Designing a nanobody against the small subunit of exodeoxyribonuclease 7

The target, exodeoxyribonuclease 7 small subunit from Chloroflexota: MSDNSNPTPEQLENLTFEEVLALLNETVSNLDQGDLSLDHATKLYEQGMIFSEICLKRLNDAQLKISDIQEKHSKSTENNLANT

The starting nanobody: QVQLQESGGGLVMTGGSLRLSCAVSGRTSSISYMAWFRQAPGKEREFVSGMWLTVGATYSADSVKDRFTISRDKTKNTVYLQMNSLKPEDTAVYYCAADGNGIVLYPTSAESYDYWGQGTQVTVSS

The predicted pose of the binder on its target:
């Protein structure tokens, strides 16, 4: 099952991008420690994947907003020039 | 390695308030998430409220989110549960819990927690 197809735990939906990013950074830091058992490392890796996917989705949504703003600005500029 | 001690339970009338405390000692640097659970007689232990310690964000069960607030005093290594507008159905033993390995993805599951306190009784009379 792909991590992209798993539902986001609803407890995480109320966290901000910055909060999820901080949790991801903590998860990566824990993975960097030595002496992790395979089971523990696997669970940390899964957690990191889920936090990564949440962060990427929110960046995607922000990018779409920026593209929408740019399109509105370009259309306003084109309309002004066309009236000349 | 981590010890949790609850306090602040007791008897209170419907509509009243209590503040529970959970003092944390031992290797506290390994803890990423703390939560309160409760268990009423004849029922399974259920999640009440929790906090991601790294970021201070909280999550509470729908049944209590307007009435209970989890908070933390980092200088005292203590987590609190402020319980307002108490109802008889809030009667339970309340437990403090902490993770031990940085796994914070499923905070409402009791299996996610390595450390538990002994519990403190809260009784709400009508």
């Amino acid at each position: 099952m792909s991590d992209n197809s798993n539902p986001t735990p609803e407890q995480l939906e109320n966290l901000t991008f910055e909060e999820v990013l901080a949790l991801l950074n903590e998860t990566v830091s824990n993975l960097d420690q030595g002496d992790l058992s395979l089971d523990h490392a696997t669970k940390l890796y899964e957690q990191g994947m889920i936090f990564s996917e949440i962060c990427l989705k929110r960046l995607n949504d922000a990018q779409l907003k920026i593209s929408d703003i740019q399109e509105k600005h370009s259309k306003s500029t084109e309309n002004n020039l066309a009236n000349t | 390695q981590v010890q949790l001690q609850e306090s602040g339970g007791g008897l209170v009338m419907t509509g009243g308030s209590l503040r529970l405390s959970c003092a944390v000692s031992g290797r506290t640097s390994s803890i990423s998430y703390m939560a309160w659970f409760r268990q009423a007689p004849g029922k399974e232990r259920e999640f009440v409220s929790g906090m991601w310690l790294t970021v201070g964000a909280t999550y509470s069960a729908d049944s209590v989110k307007d009435r209970f607030t989890i908070s933390r005093d980092k200088t005292k290594n203590t987590v609190y549960l402020q319980m307002n507008s108490l109802k008889p159905e809030d009667t339970a033993v309340y437990y403090c819990a902490a993770d031990g390995n940085g796994i914070v993805l499923y905070p409402t599951s009791a299996e996610s927690y390595d450390y538990w306190g002994q519990g403190t009784q809260v009784t709400v009379s009508s």

The site is mostly helical. It offers nonpolar side chains such as Leu12, Leu23, Leu44, Ile50 and Phe51, along with polar ones such as Gln11, Glu19, Glu26, His40 and Gln47. The nanobody meets it chiefly with its CDR2 and CDR3 loops. Residues are numbered sequentially along each chain, without an antibody numbering scheme. All structures and binding outcomes here are computed predictions, with no affinity measurements behind them.

1. What does isoleucine in place of Pro107, in the nanobody's CDR3, do? It is predicted to be neutral. Both side chains rest against the target's Gln11, and a new hydrogen bond from the binder's Tyr106 to the target's Glu46 brings no clear gain. The starting design stays.

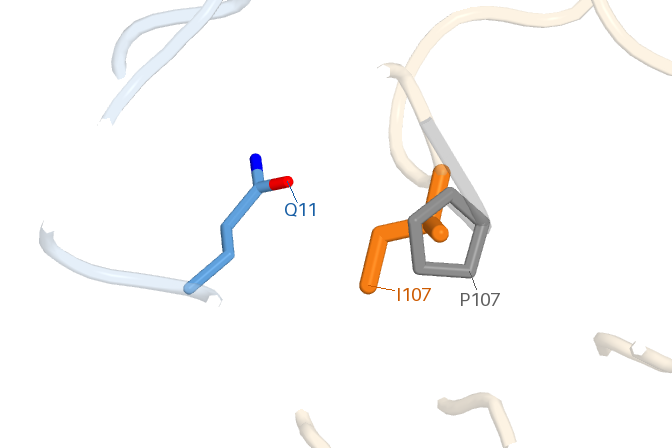
Isoleucine in place of Pro107 near Gln11, with the old side chain gray, the new one orange and the target blue. Here and below, any dashes link polar atoms that lie close in one sampled model; the text counts only contacts that most of the models share.

2. How does asparagine in place of Val55, in CDR2, fare? It is predicted to diminish binding sharply. Valine lies against the target's Glu19 and Leu23, whereas the variant cannot be placed reliably. A polar amide probably makes a poor substitute for this compact, nonpolar side chain.

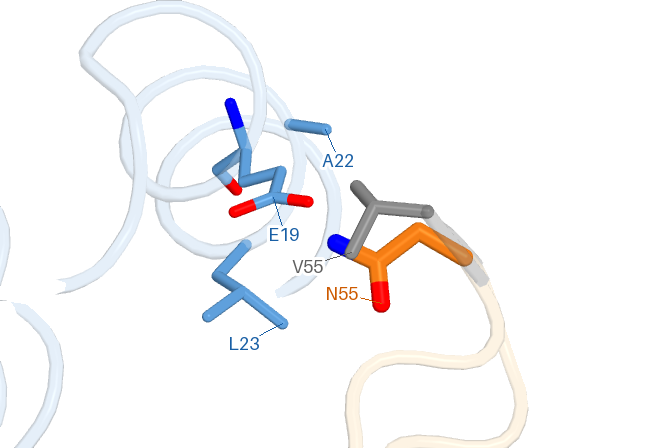
Asparagine in place of Val55, with the target's Glu19, Ala22 and Leu23.

3. What follows from leucine in place of Gly102, in CDR3? The variant is inferior by the score. The backbone hydrogen bond to the target's Gln47 survives, so the contacts do not explain the loss. Perhaps the loop needs glycine's small size or conformational freedom.

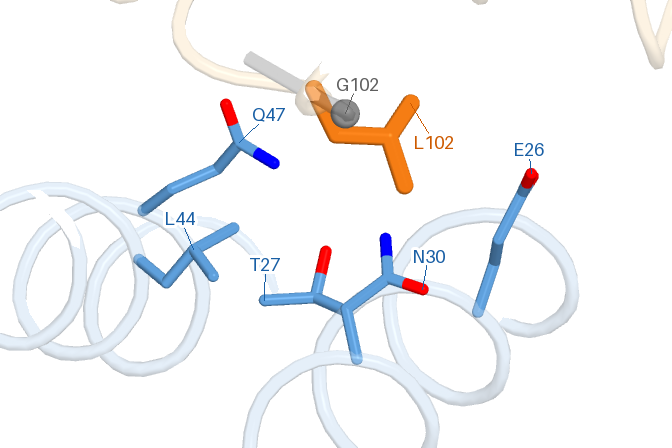
Leucine in place of Gly102, among the target's Glu26, Asn30, Leu44 and Gln47.

4. And leucine in place of its neighbor Asn101? The predicted effect is neutral. Either residue touches the target's His40 and hydrogen-bonds to it through the backbone, which suggests the amide side chain is dispensable. The binder's Tyr106 also reaches the target's Ser5, without evident benefit.

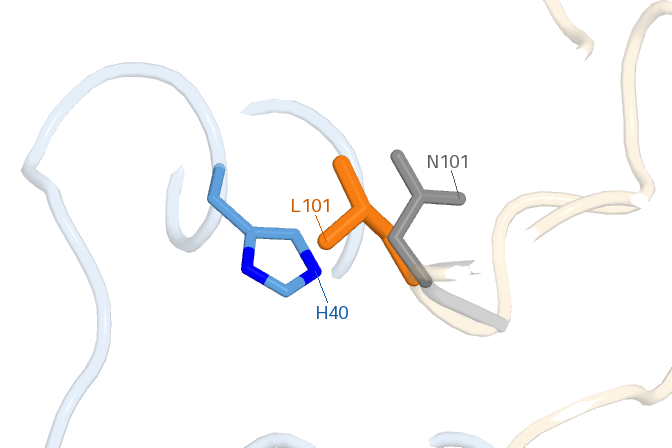
Leucine in place of Asn101, beside the target's His40.

5. What happens with glycine in place of Asn101, glutamate in place of Gly102 and phenylalanine in place of Ile103? Together they are predicted to be strongly deleterious. The original stretch bonds to the target's His40 and Gln47 and sets Ile103 against Lys43 and Leu44. The variant has no dependable binding pose, and no single substitution can be blamed.

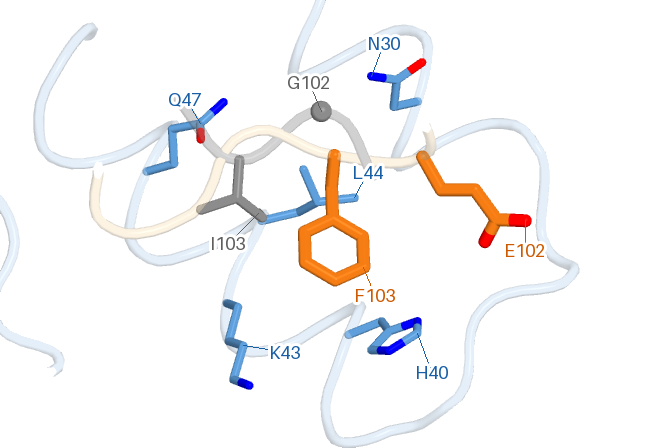
Phenylalanine in place of Ile103 and glutamate in place of Gly102, near the target's His40, Lys43, Leu44 and Gln47.

6. How about asparagine in place of Ala57, tyrosine in place of Leu105 and methionine in place of Pro107? By the score this variant is far inferior, and its placement is uncertain. Ala57 only grazes the target, but Leu105 nestles among the target's Pro9, Gln47, Ile50 and Phe51. A larger ring may fit poorly there, though the other substitutions could contribute.

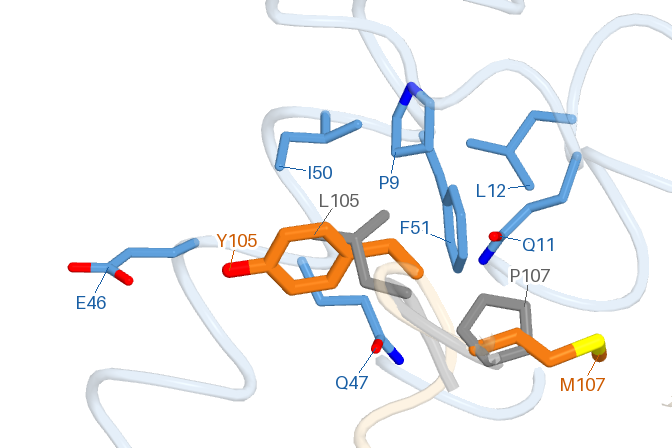
Tyrosine in place of Leu105 and methionine in place of Pro107, with the target's Pro9, Gln11, Gln47, Ile50 and Phe51.

7. What comes of isoleucine in place of Thr108, in CDR3? Predicted binding is essentially unchanged. A glancing touch on the target's Gln11 becomes real packing, while the binder's framework Asp62 comes near the target's Glu10. Repulsion between those negative charges may offset any gain.

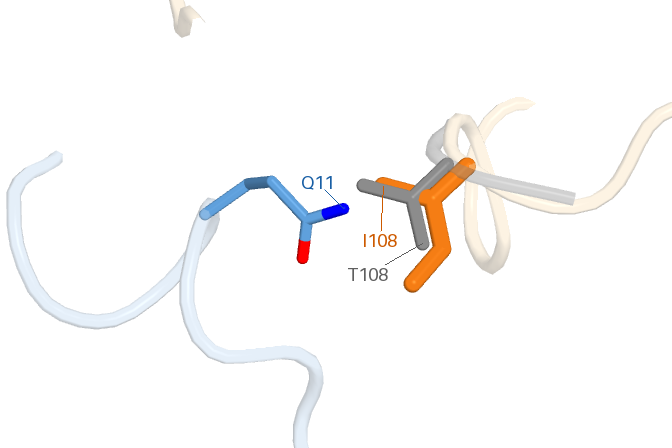
Isoleucine in place of Thr108, next to the target's Gln11.

8. Does leucine in place of Pro107 change anything? It is predicted to be neutral. Contact with the target's Gln11 weakens, and the binder's Tyr106 again bonds to Glu46. Position 107 seems to accept several aliphatic shapes.

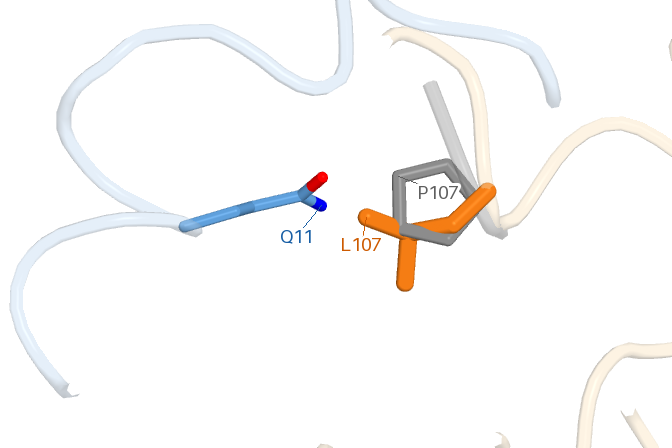
Leucine in place of Pro107, with the target's Gln11.

9. What of asparagine in place of Ser32, phenylalanine in place of Leu105 and histidine in place of Pro107? The set is predicted to diminish binding greatly, and no trustworthy complex emerges. Ser32, in CDR1, normally hydrogen-bonds to the target's Glu26. Disturbing that bond or crowding the Leu105 site could each be responsible.

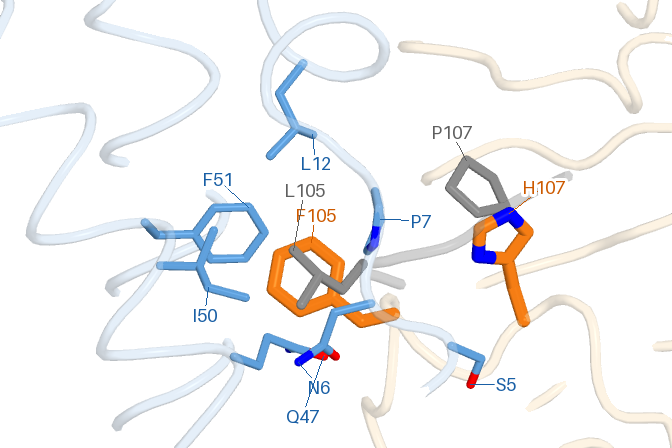
Phenylalanine in place of Leu105 and histidine in place of Pro107, near the target's Pro7, Leu12, Gln47, Ile50 and Phe51.

10. Where do tyrosine in place of Ser32, isoleucine in place of Ala57 and tryptophan in place of Tyr59 lead? They give a variant that is far inferior by the score. The original residues meet the target at Glu26, lightly at Leu15 and Glu19, and at Gln11, respectively. Every replacement is larger, so crowding may explain why the model cannot settle on a pose.

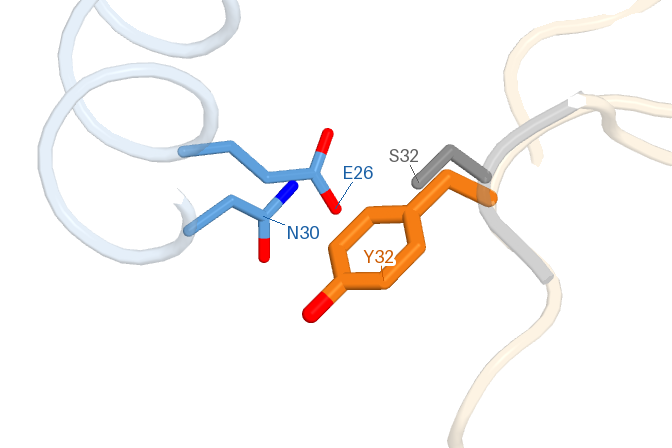
Tyrosine in place of Ser32, laid onto the earlier design's pose, with the target's Glu26 and Asn30.

11. What does glycine in place of Val104, in CDR3, do? It is predicted to be deleterious. The backbone still bonds to the target's Gln47, but contact with Phe51 disappears and the nanobody shifts. Its Trp52 leaves the target's Gln11 and Leu15, and its Pro107 leaves Gln11. New contacts with the target's Asn6 and Pro7 apparently do not compensate.

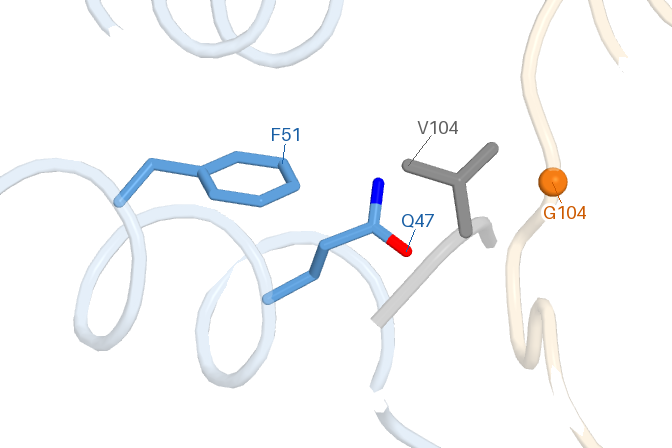
Glycine in place of Val104, with the target's Gln47 and Phe51.

12. How does valine in place of Tyr59, in CDR2, compare? The two are about level by the score. Valine still reaches the target's Gln11, so the ring seems unnecessary for that contact. The starting design remains the best design so far.

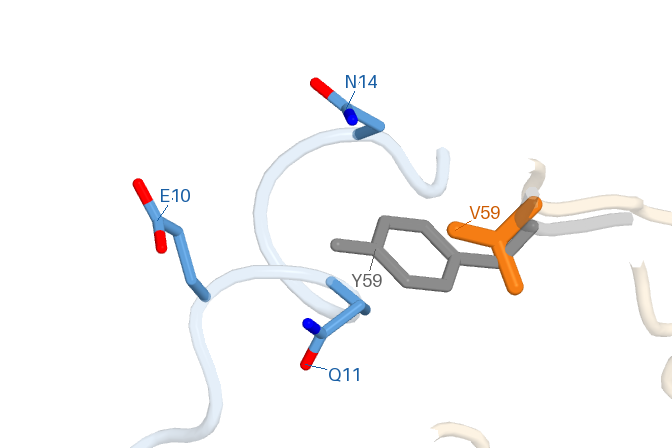
Valine in place of Tyr59, near the target's Glu10, Gln11 and Asn14.

13. What results from serine in place of Ala57, glycine in place of Ile103 and glutamine in place of Leu105? Predicted binding is severely diminished, with no credible pose. The variant gives up nonpolar side chains that cover the target's Leu44, Ile50 and Phe51. That is a plausible cause, although the substitutions are not separated.

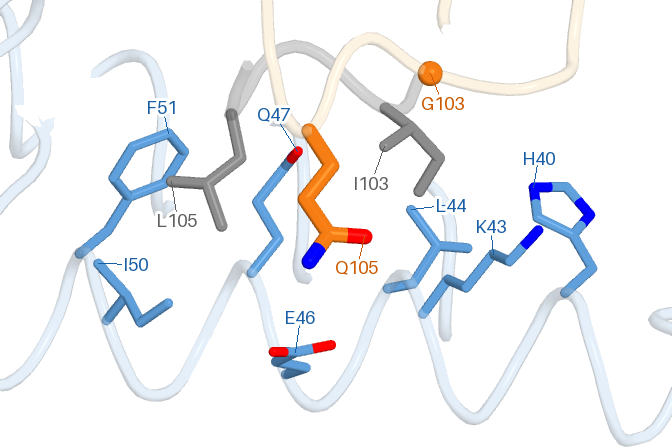
Glutamine in place of Leu105 and glycine in place of Ile103, laid onto the earlier design's pose, with the target's Lys43, Leu44, Ile50 and Phe51.

14. What about valine in place of Thr54, leucine in place of Ile103 and isoleucine in place of Pro107? These are predicted to boost binding, and all three are carried forward in the best design so far. Val54 still leans on the target's Glu26 but loses threonine's hydrogen bond. Leu103 adds His40 to its contacts with Lys43 and Leu44, and Ile107 stays on Gln11. The gain comes despite the binder's Asp62 nearing the target's Glu10. Better nonpolar fit may be the reason, but the credit belongs to the set, and Ile107 alone is neutral.

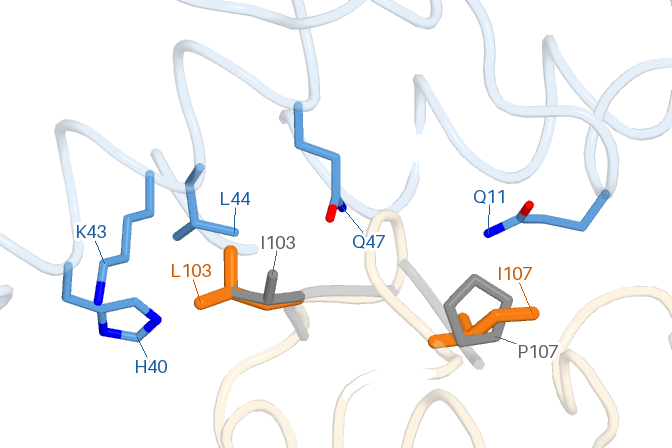
Leucine in place of Ile103 and isoleucine in place of Pro107, with the target's Gln11, His40, Lys43 and Leu44.

15. On this new background, what do arginine in place of Tyr59, isoleucine in place of Gly102 and glutamine in place of Leu105 do? They are predicted to be highly deleterious, leaving the binding arrangement unresolved. In the best design so far, Leu105 meets the target's Pro9, Leu12, Gln47 and Ile50, a largely nonpolar setting that may suit glutamine poorly. Added bulk at 102 is also suspect.

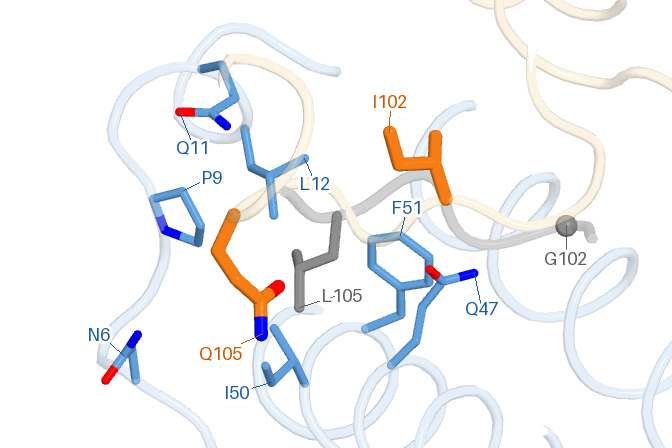
Glutamine in place of Leu105 and isoleucine in place of Gly102, laid onto the earlier design's pose, with the target's Pro9, Leu12, Gln47 and Ile50.

16. How does lysine in place of Gly102 fare? It is inferior by the score. Lysine keeps the backbone bond to the target's Gln47 and even adds contact with Asn30. Since both a charged and a nonpolar replacement lose ground, the trouble may be having a sizeable side chain at all.

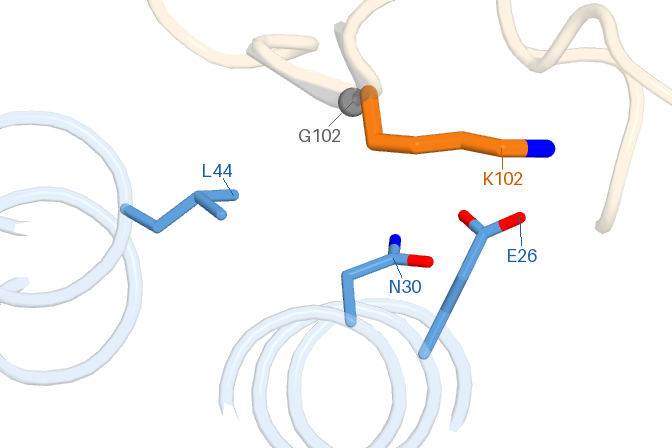
Lysine in place of Gly102, near the target's Glu26, Asn30 and Leu44.

17. What does glycine in place of Val104 do on the current background? Here it is predicted to be beneficial, and it joins the best design so far. Position 104 again loses the target's Phe51 and keeps its backbone bond to Gln47. This time Trp52 retains its contacts, and the binder's Tyr59 gains packing and a hydrogen bond with the target's Glu10. The substitutions from variant 14 may let the loop accommodate glycine without displacing the nanobody.

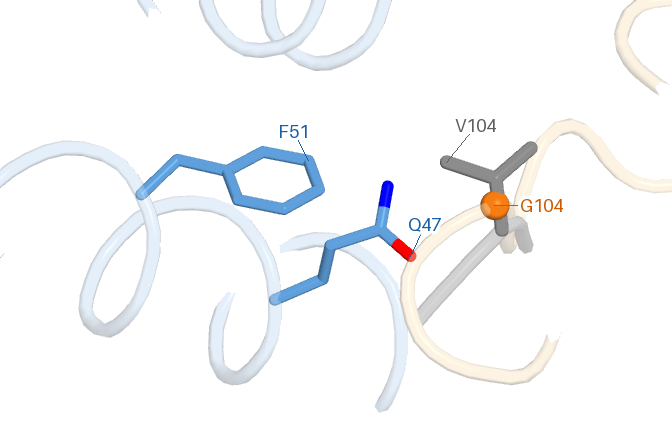
Glycine in place of Val104 in the later design, with the target's Gln47 and Phe51.

18. And tyrosine in place of Val55? The prediction is greatly diminished binding. Valine sits against the target's Glu19, while the variant finds no convincing placement. Taken with the asparagine result, this suggests the position needs something both small and nonpolar.

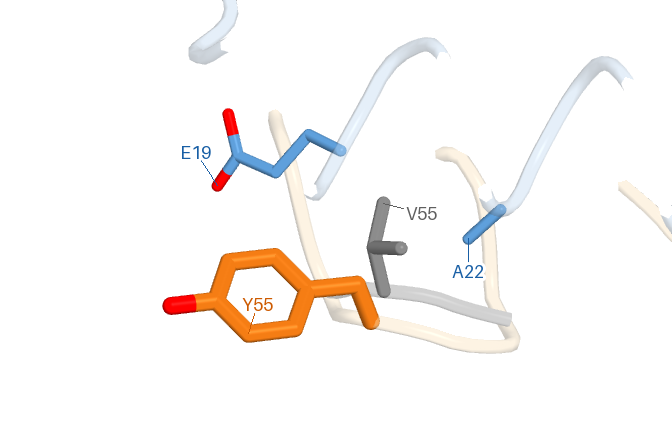
Tyrosine in place of Val55, laid onto the earlier design's pose, with the target's Glu19 and Ala22.

The best design overall is variant 17, carrying Val54, Leu103, Gly104 and Ile107. It is far superior to the start by the score, and its interface is modelled with confidence.

Its sequence: QVQLQESGGGLVMTGGSLRLSCAVSGRTSSISYMAWFRQAPGKEREFVSGMWLVVGATYSADSVKDRFTISRDKTKNTVYLQMNSLKPEDTAVYYCAADGNGLGLYITSAESYDYWGQGTQVTVSS

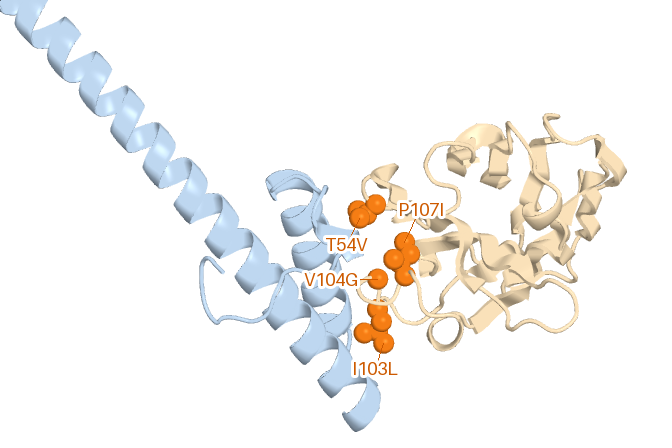
The final complex, with the target pale blue, the binder pale orange and the side chains that differ from the start as orange spheres.

What, then, does this target want? The predictions favor a CDR3 whose backbone bonds to the target's His40 from position 101 and to Gln47 from 102, 104 and 105. They favor glycine at 102, an aliphatic residue at 103 over the target's Lys43 and Leu44, and leucine at 105 among Pro9, Leu12, Ile50 and Phe51. Glycine at 104 is favored only alongside Val54, Leu103 and Ile107.

Outside CDR3, the favored design keeps Trp52, never itself varied, against the target's Gln11, Leu12, Leu15 and Leu23. It also has Ser32 bonded to Glu26, compact valines at 54 and 55, and Tyr59 bonded to Glu10. Positions 59, 101, 107 and 108 accept the aliphatic replacements tried singly on the starting design.

The predictions argue against polar or bulky residues at 55 and sizeable side chains at 102. Aromatic or polar replacements for Leu105, and larger residues at 32, also look risky, though they appear only in combination with other substitutions.